Student: The target is a DUF2141 domain-containing protein from Pseudomonadota: MKALPILGVALALLLPSAYAEELQVTLDGLQHDKGQVAVAVYSSAKSFRKEDQAFAAQKAKAEQGAVTLVFENVPPGRYAVLAYHDENDNGEMDRRFGMIPTEGYGLSNNPKVMGPPSFEDSAFEVPAGEPTRVTLEMRY

The starting nanobody, numbered sequentially along its chain, is: QVQLVESGGGLVQAGGSLRLSCAASGSIPFFSRMGWYRQAPGKQRELVAAINFVERIKYADSVKGRFTLSRDNAKNTVYLQMNSLKPEDTAVYYCNVSGGGDYWGQGTQVTVSS

This is the structural model for those sequences.
């Protein structure tokens, strides 16, 4: 009998609450259900917008309207969230023409983006002892 | 407006290599995707490779492992290194910037002879 698989679940229950904070990220204003949404949580300005250096990242199937993703085991600290709607996951040419963008994006704190987005404008605190909820208004 | 200048196409024998360049200028939206599409005679235009604003790169399955997309952010330029070329890679290659608009280069011919 291997004890490690069962003990693995028990060890997760023994983690200190400071390492087990919950961050709920809601993407609102999704215009359609094609493709997927990608959400990345960044813990520094240096890593910001570099998805392979994110603190955590998740994908979910796109749904029109709103999608919520839950990040568990987030240490208390300062974070920024960047999301995008990847509607052309299979590599086919986008059939939309003209000036309408084909991919949506979202940033925590919903800043006005006048140039390259900064970590500081999107940064928020994840405090100890309670879940954190943020809503990103998706823009297309 | 975004202007795209492509270079690097040409004729090459199968197994050879080419490197395409696309320099973008003008009002390039930050939340954009930049990359390459191709269109062979009688076929629909298809994605080859693209990089988005979080630096995630997508490749068509037919080119994975042979083609490498890179970007020089200081020059707003993307490069497509095409190795182990096959006759099936023969096409007009188009640079594309999408996001806040949809912009295309004039295309550069790549011909791979057997």
């Amino acid at each position: 009998m291997k004890a490690l698989p069962i003990l693995g679940v028990a060890l997760a229950l023994l983690l200190p609450s400071a390492y087990a904070e919950e961050l709920q990220v809601t993407l609102d204003g999704l215009q359609h259900d094609k493709g997927q949404v990608a959400v990345a949580v960044y813990s520094s300005a240096k890593s910001f917008r570099k998805e392979d250096q994110a603190f955590a990242a998740q994908k979910a199937k796109a749904e029109q309207g709103a999608v919520t993703l839950v990040f568990e085991n987030v240490p208390p600290g300062r974070y920024a969230v960047l999301a995008y709607h990847d509607e052309n996951d299979n590599g086919e040419m986008d059939r939309r023409f003209g000036m309408i963008p084909t991919e949506g994006y979202g940033l925590s704190n919903n800043p006005k983006v006048m140039g390259p987005p900064s970590f500081e404008d999107s940064a928020f605190e994840v405090p100890a002892g309670e879940p954190t909820r943020v809503t990103l208004e998706m823009r297309y | 407006q975004v202007q795209l200048v492509e270079s690097g196409g040409g004729l090459v024998q199968a197994g050879g290599s080419l490197r395409l360049s696309c320099a973008a200028s003008g009002s390039i939206p930050f939340f954009s995707r930049m990359g390459w599409y191709r269109q062979a005679p009688g076929k629909q235009r298809e994605l080859v490779a693209a990089i988005n604003f979080v630096e995630r790169i997508k490749y068509a399955d037919s080119v994975k492992g042979r083609f490498t997309l890179s970007r020089d952010n200081a020059k707003n330029t993307v490069y497509l290194q095409m190795n182990s070329l096959k006759p099936e890679d023969t096409a007009v290659y188009y640079c594309n910037v999408s996001g806040g608009g949809d912009y295309w280069g004039q295309g550069t011919q790549v011909t791979v002879s057997s």

Tutor: Every structure and binding effect we discuss is computed, not measured.

Student: What does E55Y+K58N do in the first step?

Tutor: Predicted binding is reduced, so the starting sequence remains the working design. In CDR2, E55 grazes the target's R49 and K50, while K58 forms a salt bridge with target D86 and a hydrogen bond to the N88 backbone. The variant has no reliable pose. Both mutations remove a charge facing an opposite one, so either could be responsible.

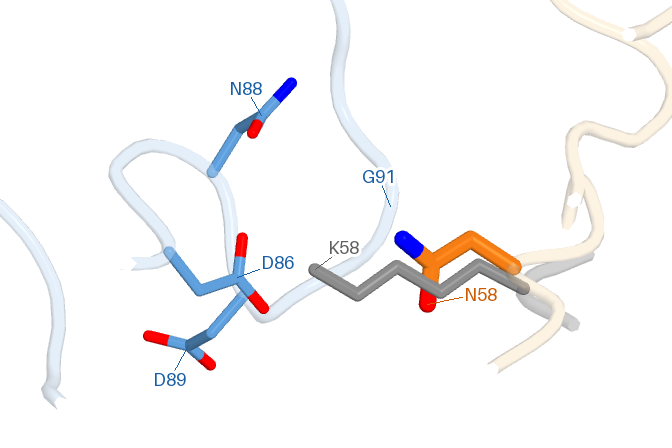
K58N near target D86, N88 and D89, with the old side chain gray, the new one orange and target residues blue. Each close-up shows one of several predicted models, with close polar atoms joined by dashes; the text follows the consensus of the predictions, so the two can differ.

Student: What about F30N+Y103H?

Tutor: That variant is predicted to bind much more weakly and cannot be placed with confidence. F30 in CDR1 rests against the target's R49, P116 and P117, whereas Y103 in CDR3 makes no lasting contact. Losing a ring beside the prolines is the likelier cause, though the pair isn't separated.

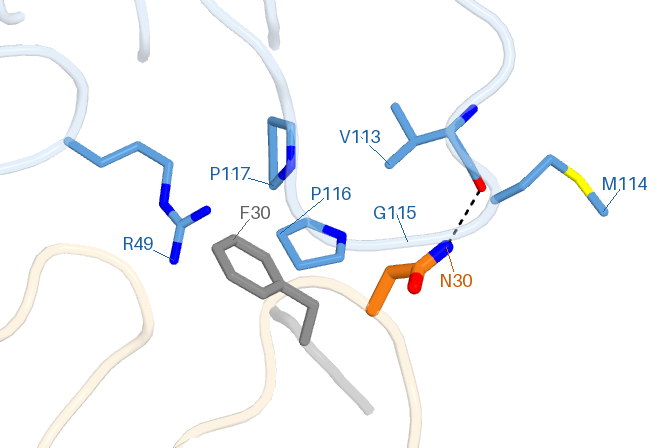
F30N with target R49, V113, P116 and P117.

Student: And F31Y+D102N?

Tutor: It comes out ahead in the prediction and becomes the working design. F31 in CDR1 touches target Y105, L107, V113 and P117; Y31 keeps only Y105. The pose shifts, and F30 picks up Y105 and V113 while leaving P116. In CDR3, D102 has no steady partner, but N102 lies against target I100. A neutral residue may suit that hydrophobic neighbor, although the credit can't be divided.

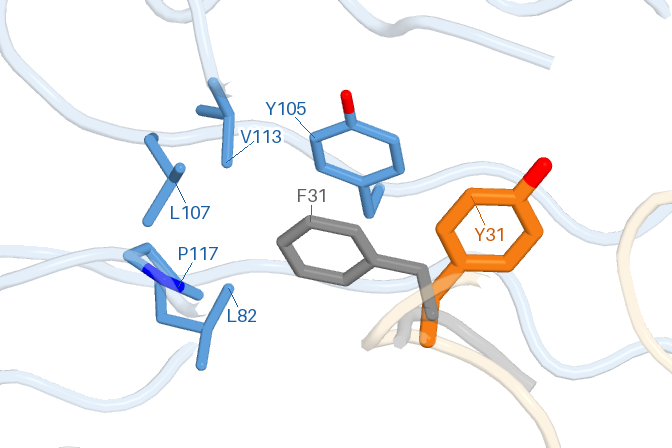
F31Y with target Y105, L107, V113 and P117.

Student: How does F30Y+N52E fare on that background?

Tutor: It falls far behind in the prediction, with no dependable pose. F30Y adds a hydroxyl to a ring lying among target Y105, V113 and P117. N52E in CDR2 replaces a hydrogen-bond partner of target Y84 with a longer, charged side chain. Either might fit poorly.

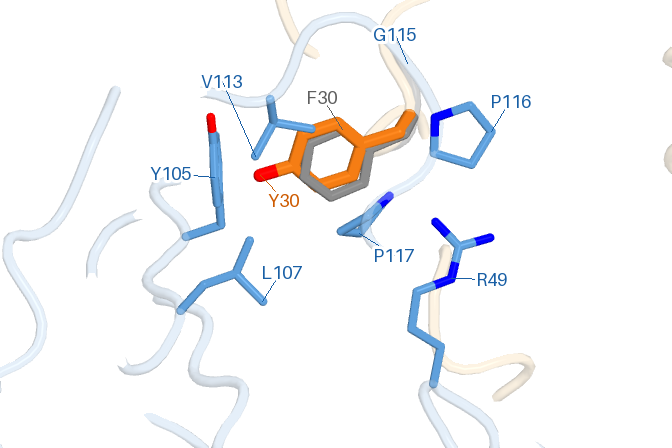
F30Y, laid onto the earlier pose, with target Y105, V113 and P117.

Student: What happens with E55G alone?

Tutor: It is expected to hurt a great deal, and the model cannot settle on a pose. E55 only brushes the target's R49 and K50, so contacts hardly explain this. Its charge may attract them from a distance, or glycine may make CDR2 too flexible.

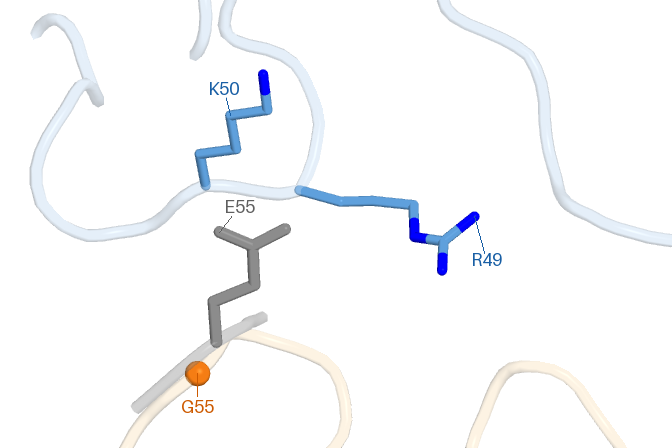
E55G beside target R49 and K50.

Student: Then R33K+K58R?

Tutor: Predicted binding is essentially unchanged, and the working design stays. R33 in CDR1 pairs with target E103; K33 pairs with both E103 and D86 and touches M99. Meanwhile, K58's salt bridges to target D86 and D89 give way to a hydrogen bond from R58 to the D89 backbone. Gains and losses may cancel, with both positive charges preserved.

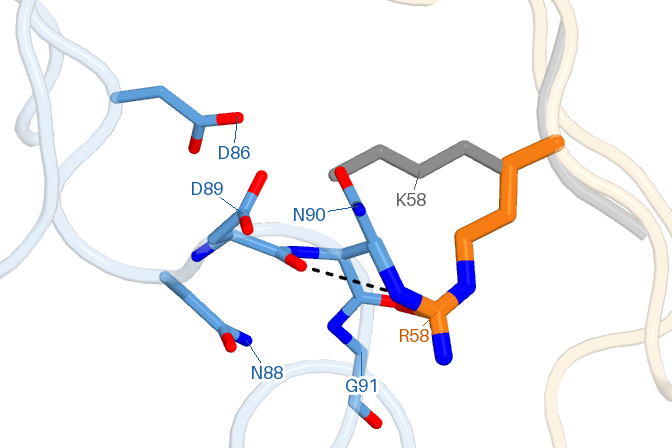
K58R with target D86, N88 and D89.

Student: What does N52I do?

Tutor: The nanobody is predicted to bind more weakly. Isoleucine cannot make N52's hydrogen bond to target Y84 and sits against target E103 instead. The pose moves: R33 loses its E103 salt bridge, and F30 slides from target Y105 and P117 to M114, G115 and P116. I infer that the small polar residue helps hold the binder in register.

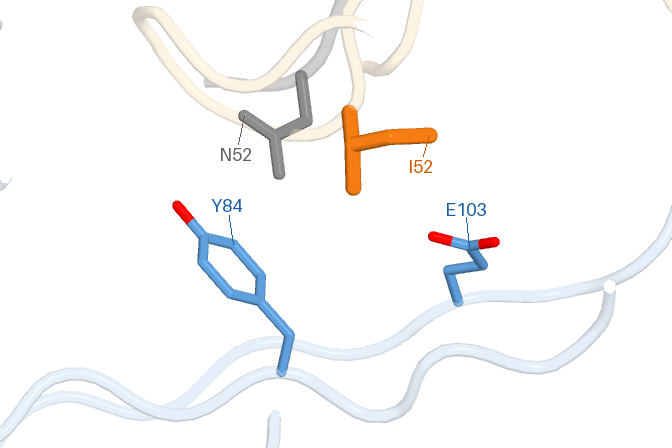
N52I with target Y84 and E103, the old binder laid onto the new pose.

Student: And N52Y+N102D?

Tutor: Predicted binding is sharply reduced, with no convincing pose. A bulky ring replaces the asparagine bonded to target Y84, and a charge returns beside target I100. The effects are entangled, but none of the variants replacing N52 has helped.

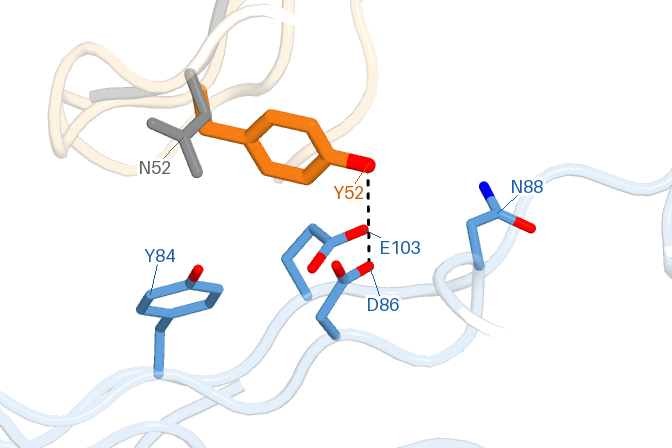
N52Y with target Y84, D86, N88 and E103.

Student: Where does R33K+F53V land?

Tutor: Behind the working design in the prediction. K33 touches target E103 without a salt bridge. F53 in CDR2 covers the target's strand residues L82 and Y84, but valine reaches only Y84. As the pose shifts, binder V54 loses its contact with target R49 and its backbone hydrogen bond to E51; new contacts with target I100 apparently don't compensate. R33K was tolerated alongside K58R, which casts suspicion on F53V without proving it.

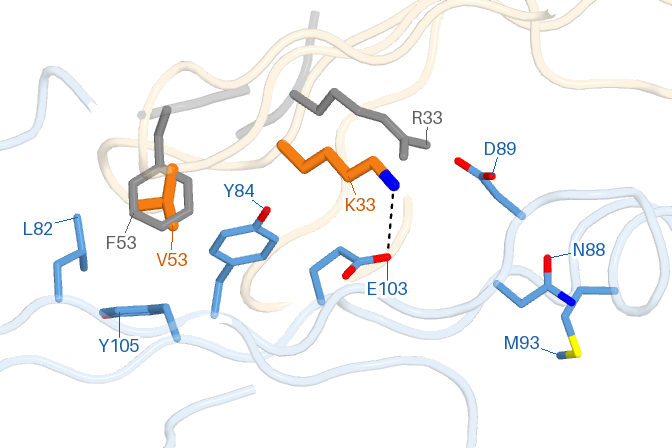
F53V and R33K with target L82, Y84 and E103.

Student: What about R33Y+F53L?

Tutor: This pair is expected to hurt badly, and no trustworthy pose emerges. Tyrosine removes the positive charge facing target E103, while leucine takes away the flat ring on target L82 and Y84. Both losses could matter.

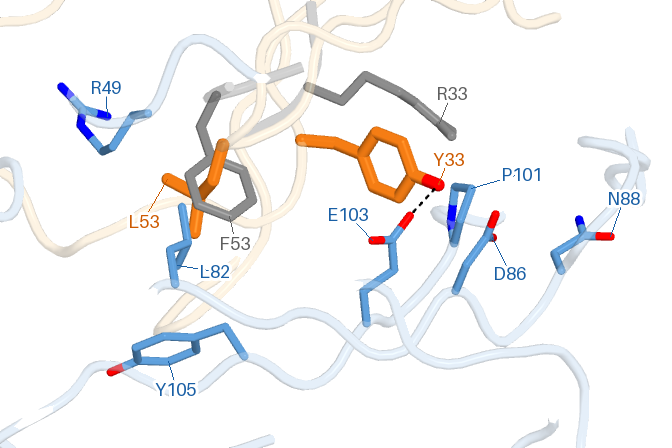
R33Y and F53L with target L82, D86, E103 and Y105.

Student: And Y31V+E55D?

Tutor: It comes out far behind in the prediction, its placement uncertain. Valine replaces the ring against target Y105 with a short, branched side chain. Aspartate keeps the charge near target R49 and K50 but shortens its reach. These modest contacts don't readily explain so large a drop.

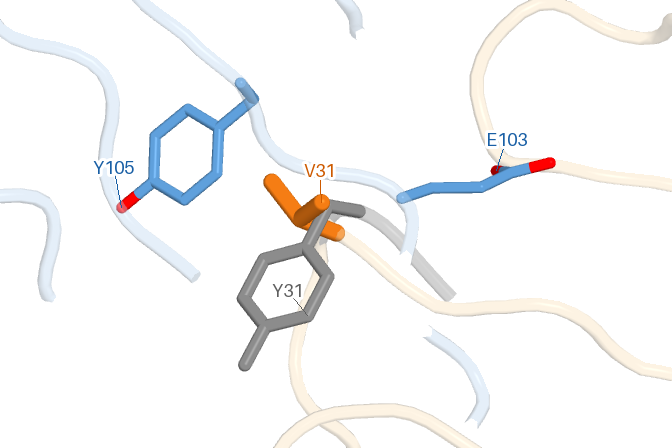
Y31V with target E103 and Y105.

Student: What does F30W do?

Tutor: Predicted binding is improved, and the mutation joins the working design. Tryptophan keeps phenylalanine's contacts with target Y105, V113 and P117 and adds L107, G115 and P116. Binder F53 also gains target Y105, and binder W104 gains I100, although R33 loses its bridge to E103. The larger ring probably covers this mostly nonpolar patch more fully, and here a single mutation earns the credit.

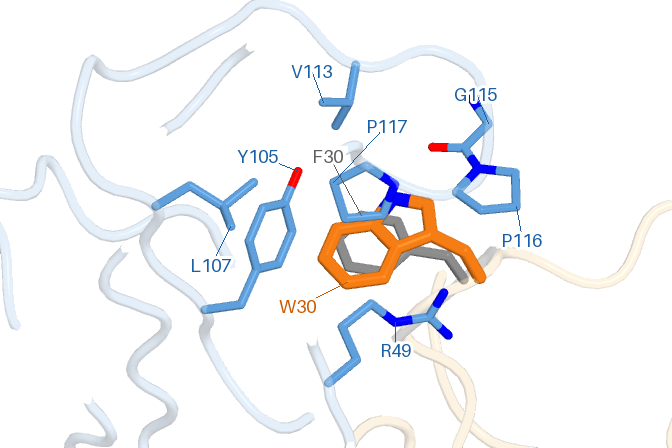
F30W with target Y105, L107, V113, G115, P116 and P117.

Student: How about W30F+F53Y?

Tutor: The variant is predicted to bind far more weakly and lacks a credible pose. Returning to phenylalanine gives up tryptophan's broader coverage. F53Y adds a hydroxyl where the ring meets target L82, Y84 and Y105. Since earlier designs with F30 do have a pose, the hydroxyl probably adds to the damage.

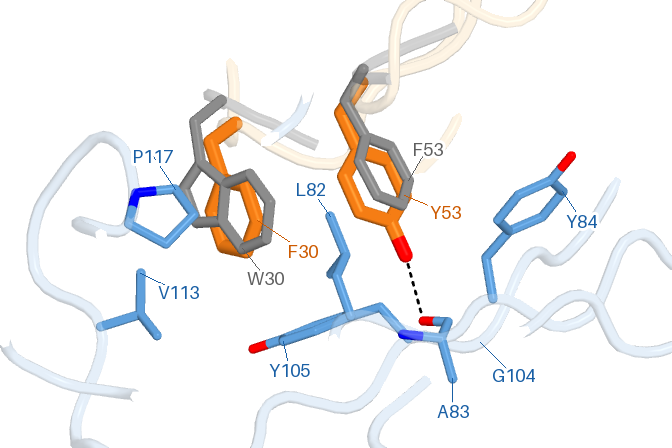
W30F and F53Y with target L82, Y84, Y105, V113 and P117.

Student: And R33I+V54F?

Tutor: Predicted binding is greatly reduced, with no clear pose. Isoleucine cannot form the salt bridge that R33 now makes with target D94. V54 in CDR2 nestles among target R49, E51, L82 and Y84, its backbone bonded to that of E51. Phenylalanine might crowd this site, but its effect isn't isolated.

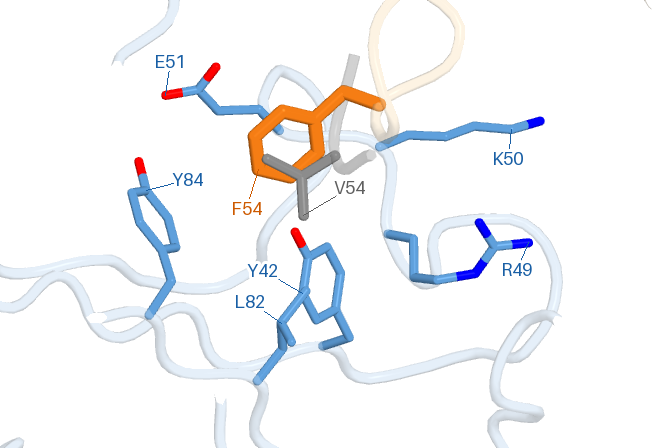
V54F with target R49, E51, L82 and Y84.

Student: What comes of W30E+R33S?

Tutor: It is expected to hurt severely, and the binder cannot be reliably positioned. Glutamate puts a charge where tryptophan covers the target's Y105, V113 and prolines, and serine gives up the pairing with target D94. Either change looks costly.

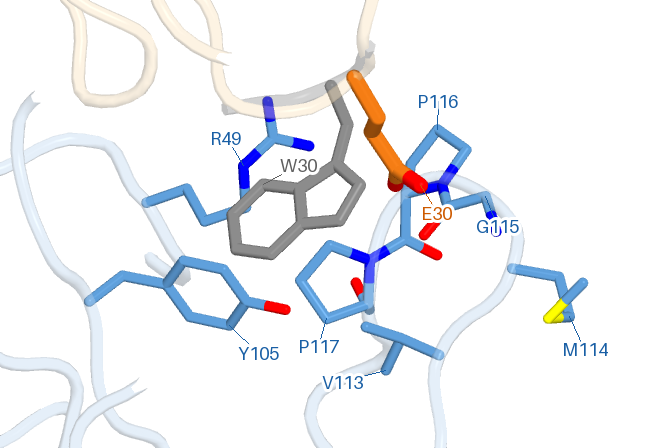
W30E, laid onto the earlier pose, with target Y105, V113, P116 and P117.

Student: And Y31N+R56S?

Tutor: This variant is predicted to bind more tightly and becomes the working design. N31 only skims target Y105, where Y31 rested. In CDR2, R56 has a salt bridge to target E51 and a hydrogen bond to Y84, but sits near the like-charged target K59; S56 hardly reaches E51 or Y84. Binder R33 regains E103, while W30 loses target L107 and N102 loses I100. Relieved repulsion may outweigh the lost contacts, but neither mutation is tested alone.

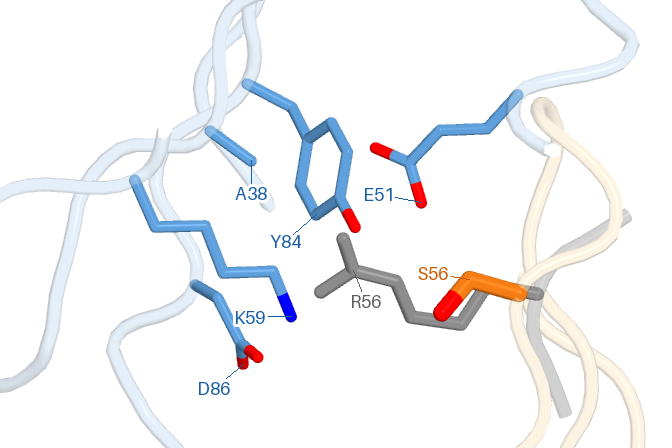
R56S with target E51, K59 and Y84.

Student: Which design is best overall?

Tutor: That one, carrying F30W+F31N+R56S+D102N relative to the start: QVQLVESGGGLVQAGGSLRLSCAASGSIPWNSRMGWYRQAPGKQRELVAAINFVESIKYADSVKGRFTLSRDNAKNTVYLQMNSLKPEDTAVYYCNVSGGGNYWGQGTQVTVSS

It comes out far ahead of the starting nanobody in the prediction, though its modelled interface is only moderately certain.

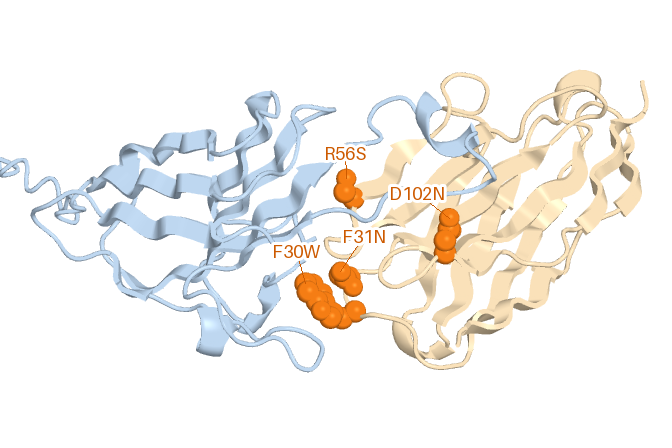
The final complex, target pale blue and binder pale orange, with side chains that differ from the start as orange spheres.

Student: So what does this target want from a binder?

Tutor: The predictions favor two hydrophobic anchors. One is a large aromatic at binder position 30, tryptophan being the best tried, spread over target Y105, V113, G115, P116 and P117. The other is phenylalanine at 53 with compact valine at 54, covering target L82 and Y84 and making backbone hydrogen bonds to R49 and E51.

Around these, they favor positive charges at binder 33 and 58, facing target E103 and D86, with asparagine at 52 and glutamate at 55. Binder Y37, N96, S98 and W104 gather around target I100, and binder Q44 hydrogen-bonds to target R95, though none of these is varied. Small polar residues work together at binder 31 and 56, and neutral asparagine is carried at 102.

The clearest changes to avoid are isoleucine at 52 and glycine at 55. With less certainty, since these come in paired mutations, the predictions also disfavor small polar or charged residues at 30, replacing F53, enlarging V54, and removing the positive charge at 33 or 58.